Client: What is the target, and where does the nanobody sit on it?

Consultant: It is a DUF3572 family protein, or possibly one domain of it. The site is a mostly helical surface, with hydrophobic side chains next to several glutamates.

Client: Here is the target sequence: MIDSTGHRISAEQAEEIATQALVQMTSDPEQVGRFLATSGIGPEAIRTAAAEPGFLAGVLEFYMSDEALLLAFCENAGIRPTMIAAARHVLAKDLPNDA

And the starting nanobody, numbered straight along the chain: DVQLVESGGGLVQPGGSLRLSCAASGRTSGPTVNGWFRQAPGKEREFVVAILGELISLDAVSLEGRFTISRDNAKNTVYLQINSLRPEDTAVYYCASGEVKSIRSMGPEEEYAYWGQGTLVTVSS

The two are predicted to dock like this:
Amino acid sequence: MIDSTGHRISAEQAEEIATQALVQMTSDPEQVGRFLATSGIGPEAIRTAAAEPGFLAGVLEFYMSDEALLLAFCENAGIRPTMIAAARHVLAKDLPNDA
Amino acid sequence: DVQLVESGGGLVQPGGSLRLSCAASGRTSGPTVNGWFRQAPGKEREFVVAILGELISLDAVSLEGRFTISRDNAKNTVYLQINSLRPEDTAVYYCASGEVKSIRSMGPEEEYAYWGQGTLVTVSS
């Protein structure tokens, strides 16, 4: 979902948001494990997967599938939840934002 | 402000190993990337390895995995383990720190705002 005001963010901003989400996730091994299982990535493959174009969008999709995790991240980072959806849209290239 | 102090450099023989330390003081406002760079005599400074958080690291492909970065958050210290040392690894090694902008941008020097003074590693028989 794009920001409710149609607010646009840059690819750099989107990558920064997703990178912050990734760092927070990596501080909790249980969350890392859930992400890897959902994404089909083995623990030894995460470095290689991180270089792939869709990786950061996948991180944000993981957060968006868990409202409590998403809201906690947004509160800690000072980011509005609607900005997460906007960032995911930018990082997912041409994916429809009806998900 | 962040201040970085490297230590652990010295003379080692080819095939040996060495661990460098980078003690950090001060705080940043966001996610931190820590990196190691090196500069051999007469060459440009080059990227060696970087770490973001506890899990995400990137090393220079040409170094064939001989360089491993780790972080001890309790001591606010970053380490560089160098294995299978070769004469071409002779260089001044610098640790650096910056705020992360993207996991895809951990190699460029311009992403790092804070630098140590360097520690010399000499690989010689």

What holds them together?

Consultant: Every structure and binding outcome here is a computed prediction, with no assay behind it. In the binder's CDR1, P31 rests against target V23. In CDR2, L52, L55 and I56 cover target V23, T26, V32 and I46. CDR3 runs along target E15, E16 and T19, and sets I103 against target A50, F55 and L56. Each candidate is compared with the reference, the best design so far, and all mutations are in the binder.

Client: What does P31L do in CDR1?

Consultant: Predicted affinity is essentially unchanged. Leucine loses proline's contact with target V23, and the pose shifts. Binder K101 and I103 gain contacts with target E16 and A51, while V100, S102 and I103 lose interactions with target T19, E15 and F55, respectively. These changes may offset each other. The starting design remains the reference.

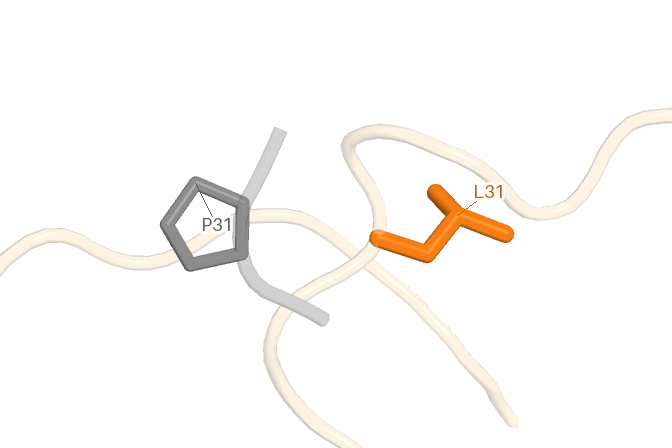
P31L with the old binder overlaid on the new pose, old side chain gray and new orange; target residues, blue in these close-ups, are too distant to appear here. In every panel, a dashed line is a polar contact in that particular model; the description keeps to bonds found in a majority of the models.

Client: And E54Q, in CDR2?

Consultant: This candidate is neither a better nor a poorer predicted binder. The glutamate has no consistent target contact, and glutamine only grazes target T26. The negative charge seems to matter little here, and the mutation is not kept.

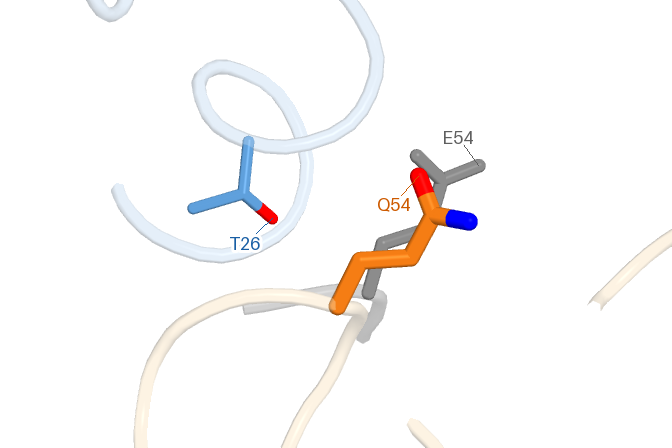
E54Q beside target T26.

Client: What about its neighbor, G53N?

Consultant: Predicted affinity increases. Glycine has no side chain to offer and makes no lasting contact, whereas asparagine forms a hydrogen bond with target T26. An amide can donate or accept such bonds, which suits a threonine partner and plausibly explains the gain. G53N enters the reference.

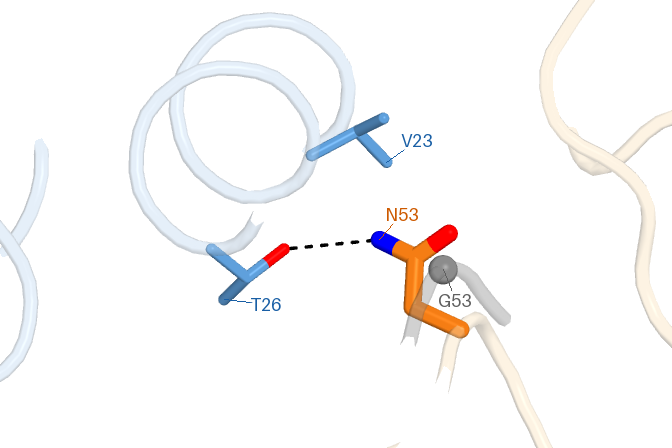
G53N with target V23 and T26.

Client: How does S57L+I103L compare?

Consultant: It is a poorer predicted binder. In the reference, S57 in CDR2 hydrogen-bonds to target R47. I103 in CDR3 makes a backbone hydrogen bond to target T19 and nestles against target L22, F55 and L56. The candidate cannot be placed reliably, so its new contacts are unknown, and this pair alone cannot tell us which mutation is responsible. Neither is kept.

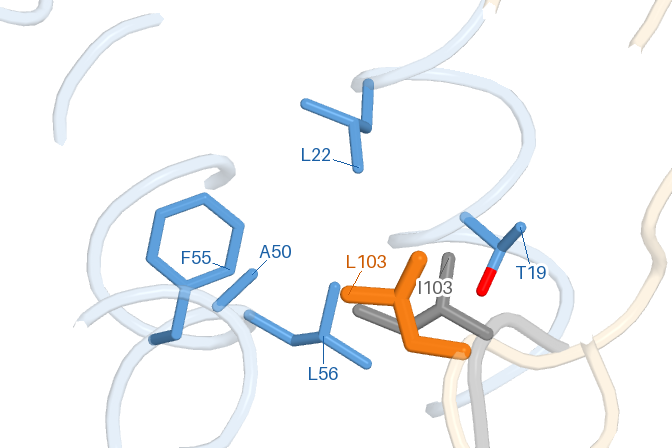
I103L with target T19, L22, A50, F55 and L56.

Client: What happens with L52V in CDR2?

Consultant: Predicted affinity stays about level. Leucine lies against target V23, which the shorter valine only brushes, while binder I56 gains a contact with target L22. That may compensate, or the position may simply tolerate a smaller hydrophobic group. L52 stays.

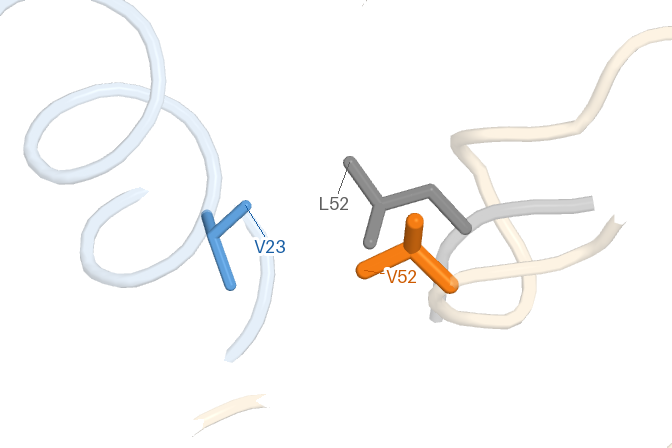
L52V next to target V23.

Client: And S57A?

Consultant: The candidate is a comparable predicted binder. Removing the hydroxyl costs the hydrogen bond to target R47, but alanine still leans on that arginine, and binder I56 again picks up target L22. The hydrogen bond therefore looks dispensable, at least with a small replacement. The reference keeps serine.

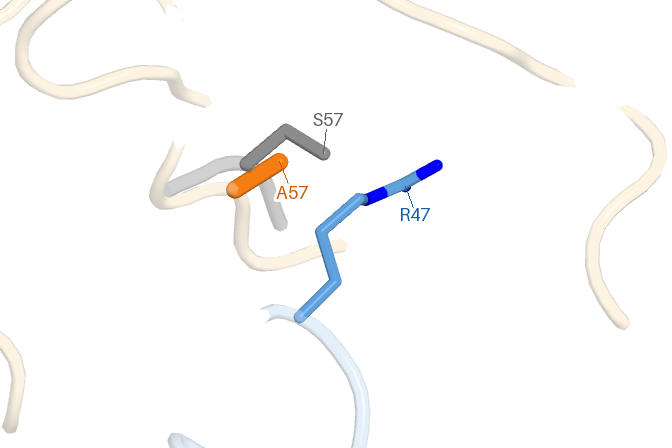
S57A next to target R47.

Client: What comes of L58S+K101R?

Consultant: Together they make a better predicted binder. Position 58 in CDR2 has no regular target contact as leucine or serine. In CDR3, K101 only skims target E15, E16 and T19, while arginine settles against E16. Its broad, positively charged guanidinium group suits this acidic patch, but neither mutation is seen alone, so the credit cannot be assigned. Both join G53N in the reference.

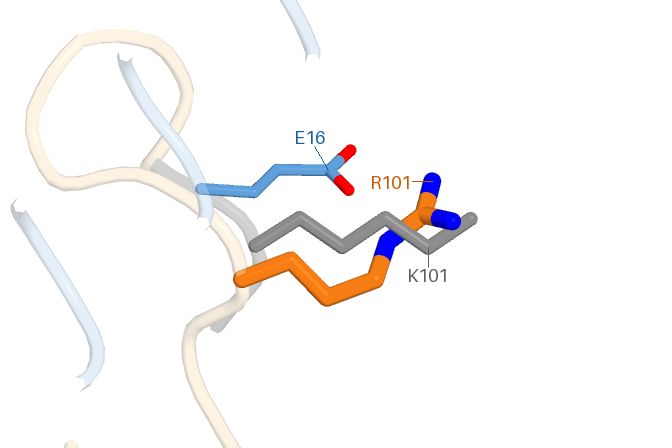
K101R beside target E16.

Client: What about I103L by itself?

Consultant: Predicted affinity decreases sharply. Isoleucine fits against target L22, F55 and L56, with its backbone bonded to target T19; with leucine, no dependable pose emerges. The two are isomers, but isoleucine branches closer to the backbone, so shape probably matters here beyond hydrophobicity. This mutation could also account for the earlier loss with S57L+I103L. I103 is retained.

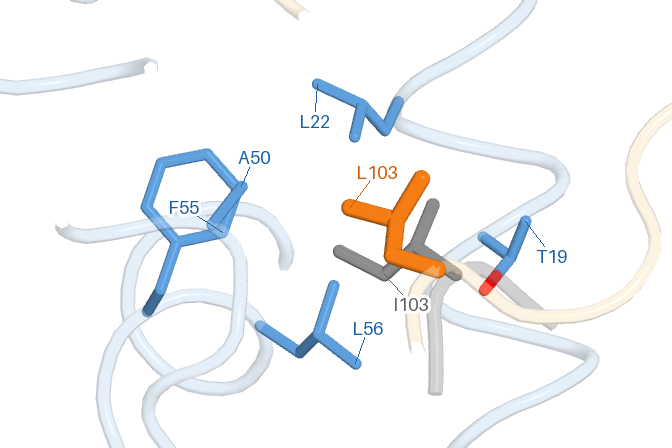
I103L among target T19, L22, A50, F55 and L56.

Client: Further along CDR3, what does M106G do?

Consultant: It gives a much poorer predicted binder, with an uncertain position on the target. Methionine has no persistent target contact, so lost contacts do not explain this. It may support the loop from within, and glycine would both remove that support and add flexibility. The reference is unchanged.

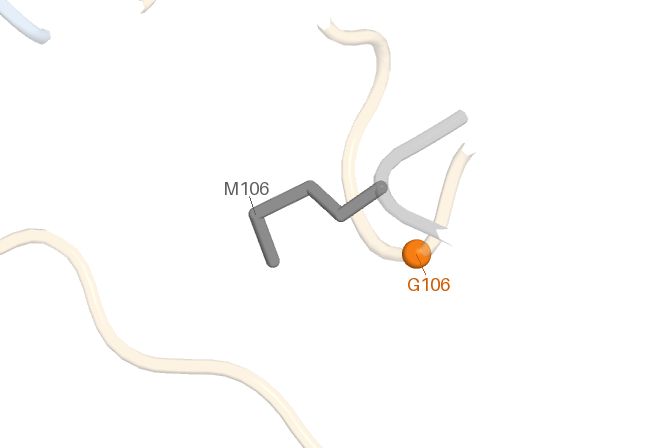
M106G, with no target residue near enough to be drawn.

Client: And G98T+M106G, both in CDR3?

Consultant: Here too predicted affinity decreases greatly. Neither original residue holds a contact with the target, and the candidate has no trustworthy pose. M106G alone already causes a large drop, so all we learn about G98T is that it fails to rescue it. Both are dropped.

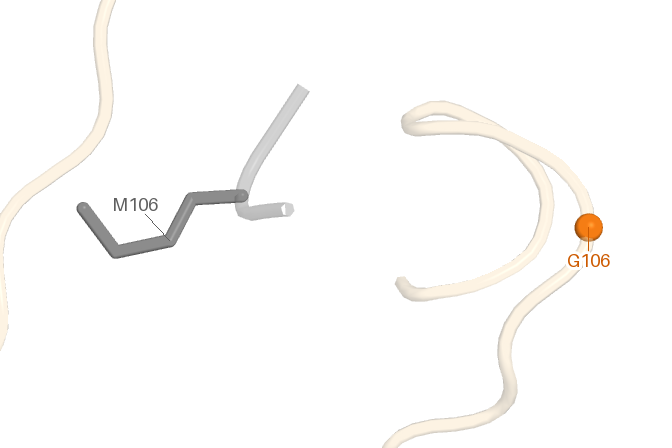
M106G from G98T+M106G, with no target residue in range.

Client: How does S105L fare?

Consultant: The result is a far poorer predicted binder. This CDR3 serine makes no stable target contact, and the leucine version cannot be positioned with confidence. In the reference pose, the position lies near target T19, L22 and V23, so a bulky group might crowd the interface, though that is only an inference. Serine stays.

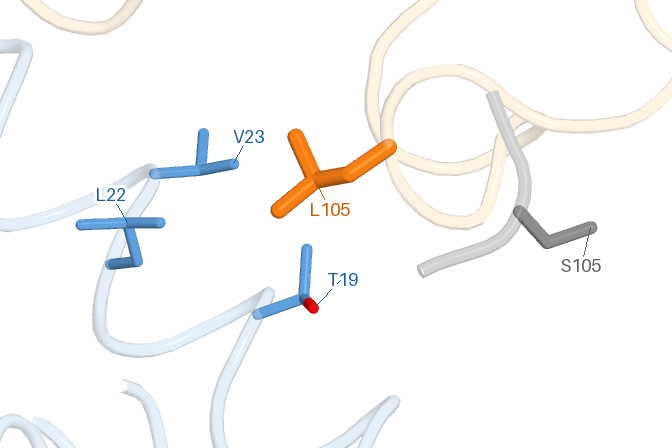
S105L overlaid on the reference pose, with target T19, L22 and V23.

Client: Back in CDR1, what about P31N?

Consultant: Predicted affinity increases substantially. In the current reference, proline no longer keeps a contact with target V23, and asparagine makes one. Replacing proline also frees the backbone, but P31L does that too and brings no gain in the starting design. The smaller, polar side chain may fit this spot better, or the intervening mutations may matter. P31N is added to the reference.

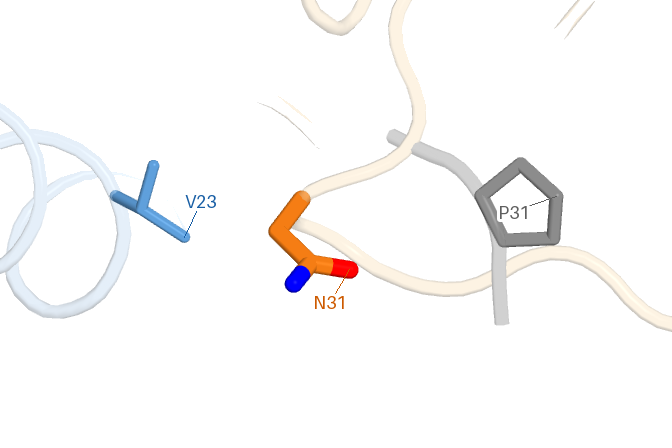
P31N and target V23, with the old binder overlaid on the new pose.

Client: What is the effect of G107P in CDR3?

Consultant: A large decrease in predicted affinity. Glycine has no sustained target contact, and the proline candidate finds no convincing pose, so the contacts offer no explanation. Glycine can adopt backbone angles that proline's ring forbids, and the loop may need them. G107 is retained.

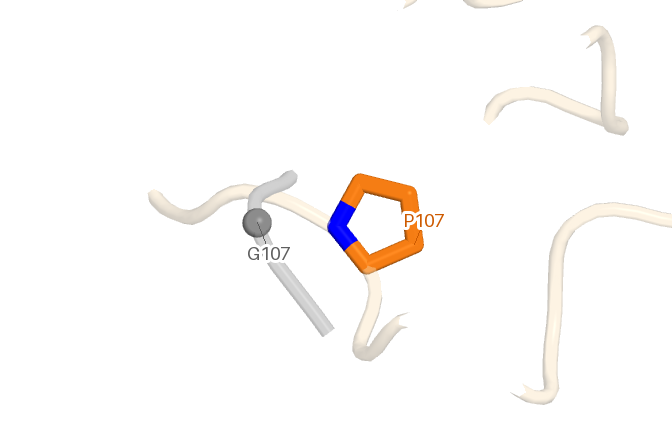
G107P, with no target residue close enough to show.

Client: And S102R, in the same loop?

Consultant: This is a much poorer predicted binder. Serine lightly touches target E15, E16 and T19, and with arginine the placement becomes unreliable. A positive charge near glutamates sounds attractive, but there may be no room for so long a side chain at this position. The reference keeps S102.

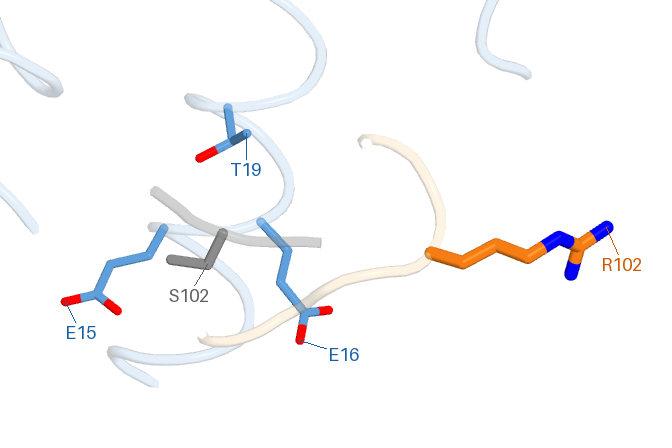
S102R overlaid on the reference pose, with target E15, E16 and T19.

Client: What does I103L do now that N31 is present?

Consultant: Predicted affinity again decreases steeply, and this time there is a pose to examine. Leucine contacts target A50, but lacks isoleucine's contacts with target L22, F55 and L56 and its backbone hydrogen bond to target T19. Binder N31 also loses target V23, and binder I56 loses target I46 and A50. A new salt bridge from binder R104 to target E15 does not make up for this. I103 appears to seat the other loops as well as its own, and it stays.

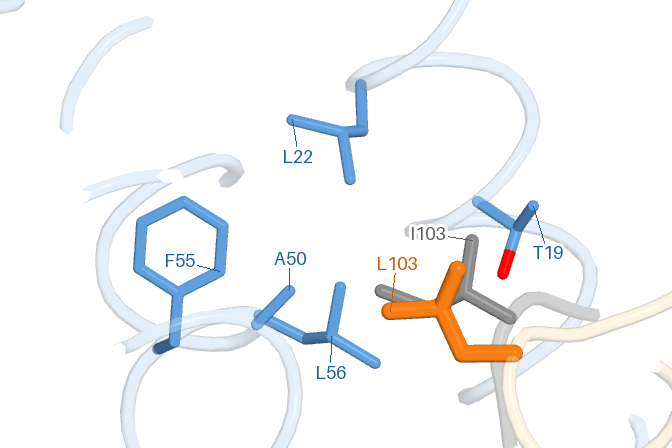
I103L shown against target T19, L22, A50, F55 and L56.

Client: And M106G on this reference?

Consultant: It is a far poorer predicted binder here as well. Methionine still has no steady hold on the target, yet without it the pose is unresolved. That fits a role in shaping CDR3 which N31 cannot replace. M106 remains.

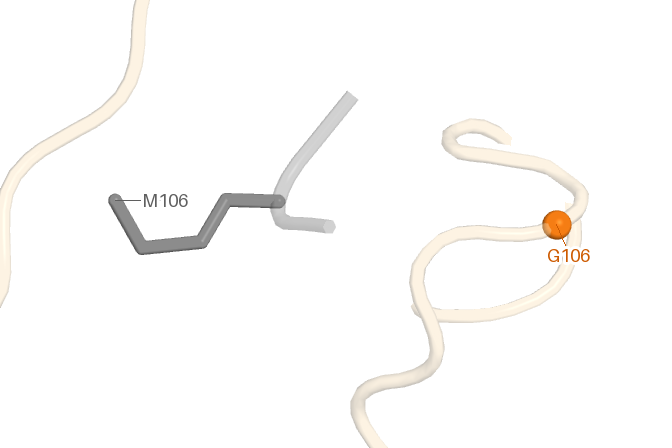
M106G, with the target too distant to be drawn.

Client: What about combining I103L+G107P?

Consultant: Predicted affinity decreases heavily. In the reference, I103 engages target T19, L22, F55 and L56, while G107 has no lasting contact; the candidate yields no credible arrangement to compare. Each mutation is damaging alone, and there is no sign that one offsets the other. Neither is adopted.

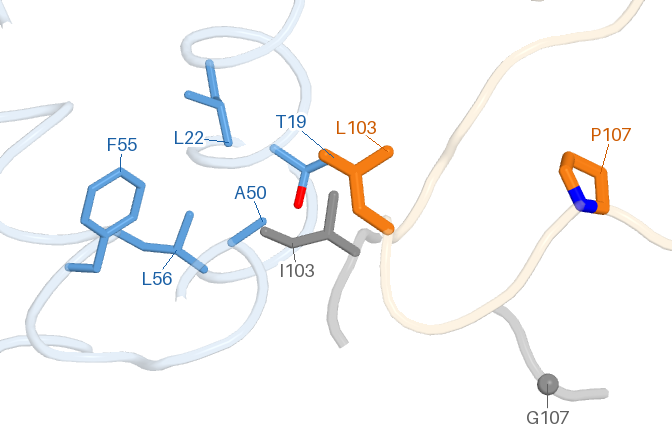
I103L+G107P with target T19, L22, A50, F55 and L56.

Client: And M106G+G107P?

Consultant: The pair makes a much poorer predicted binder, without a well-defined pose. Neither original residue contacts the target consistently, so the likelier cause is an altered CDR3 conformation. Moving the glycine one position earlier and following it with proline is apparently no substitute for the original sequence. The reference stands.

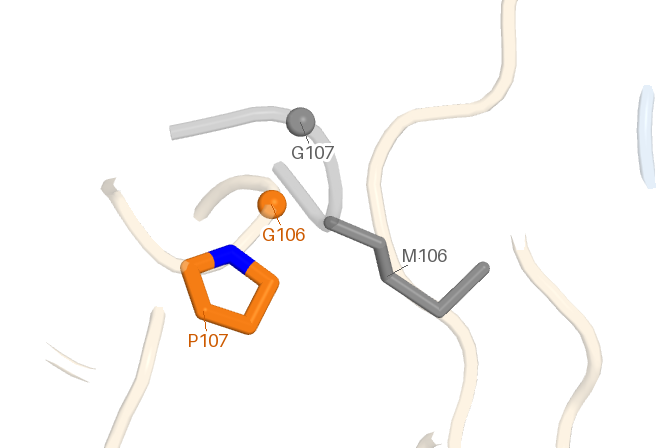
M106G+G107P, with no target residue within drawing range.

Client: Which design comes out best overall?

Consultant: The one carrying P31N+G53N+L58S+K101R. It is a far better predicted binder than the start, although confidence in its modelled interface is only moderate.

Its sequence is: DVQLVESGGGLVQPGGSLRLSCAASGRTSGNTVNGWFRQAPGKEREFVVAILNELISSDAVSLEGRFTISRDNAKNTVYLQINSLRPEDTAVYYCASGEVRSIRSMGPEEEYAYWGQGTLVTVSS

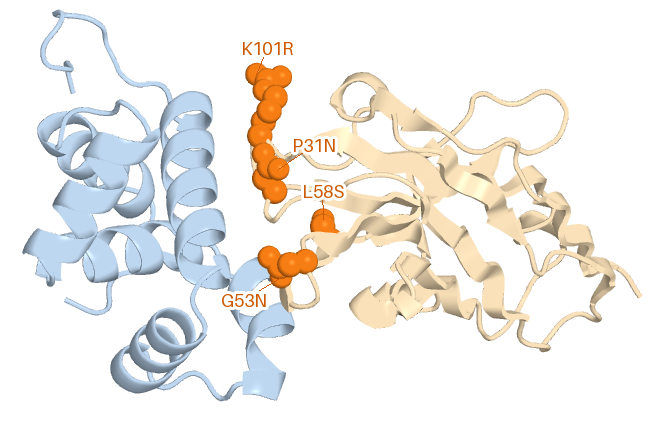
The final complex, target pale blue and binder pale orange, with side chains that differ from the start as orange spheres.

Client: So what does this target want from a binder?

Consultant: The predictions favor a closely fitted hydrophobic center. Binder I103 meets target L22, F55 and L56 and bonds through its backbone to target T19; even leucine is a poor substitute. Around it, binder L52 covers target V23, binder L55 covers target T26 and I46, binder I56 covers target L22, I46 and A50, and binder V100 rests on target T19.

At the edges, they favor asparagine at binder position 31, against target V23, and at 53, hydrogen-bonded to target T26. A positive side chain suits position 101: in the final model, R101 forms salt bridges with target E12 and E16, though its benefit is seen only together with L58S. Binder R104 lies along target E15 and L56 and hydrogen-bonds to the backbone of target A50 and E52. Target R47 meets binder S57 and the backbones of binder E54 and framework I69.

CDR2 has some latitude, since L52V, E54Q and S57A each leave predicted affinity about the same. CDR3 is less forgiving. The predictions favor keeping the small serines at 102 and 105, along with M106 and G107, and avoiding added bulk or altered backbone flexibility in that stretch, even where a residue makes little or no contact with the target.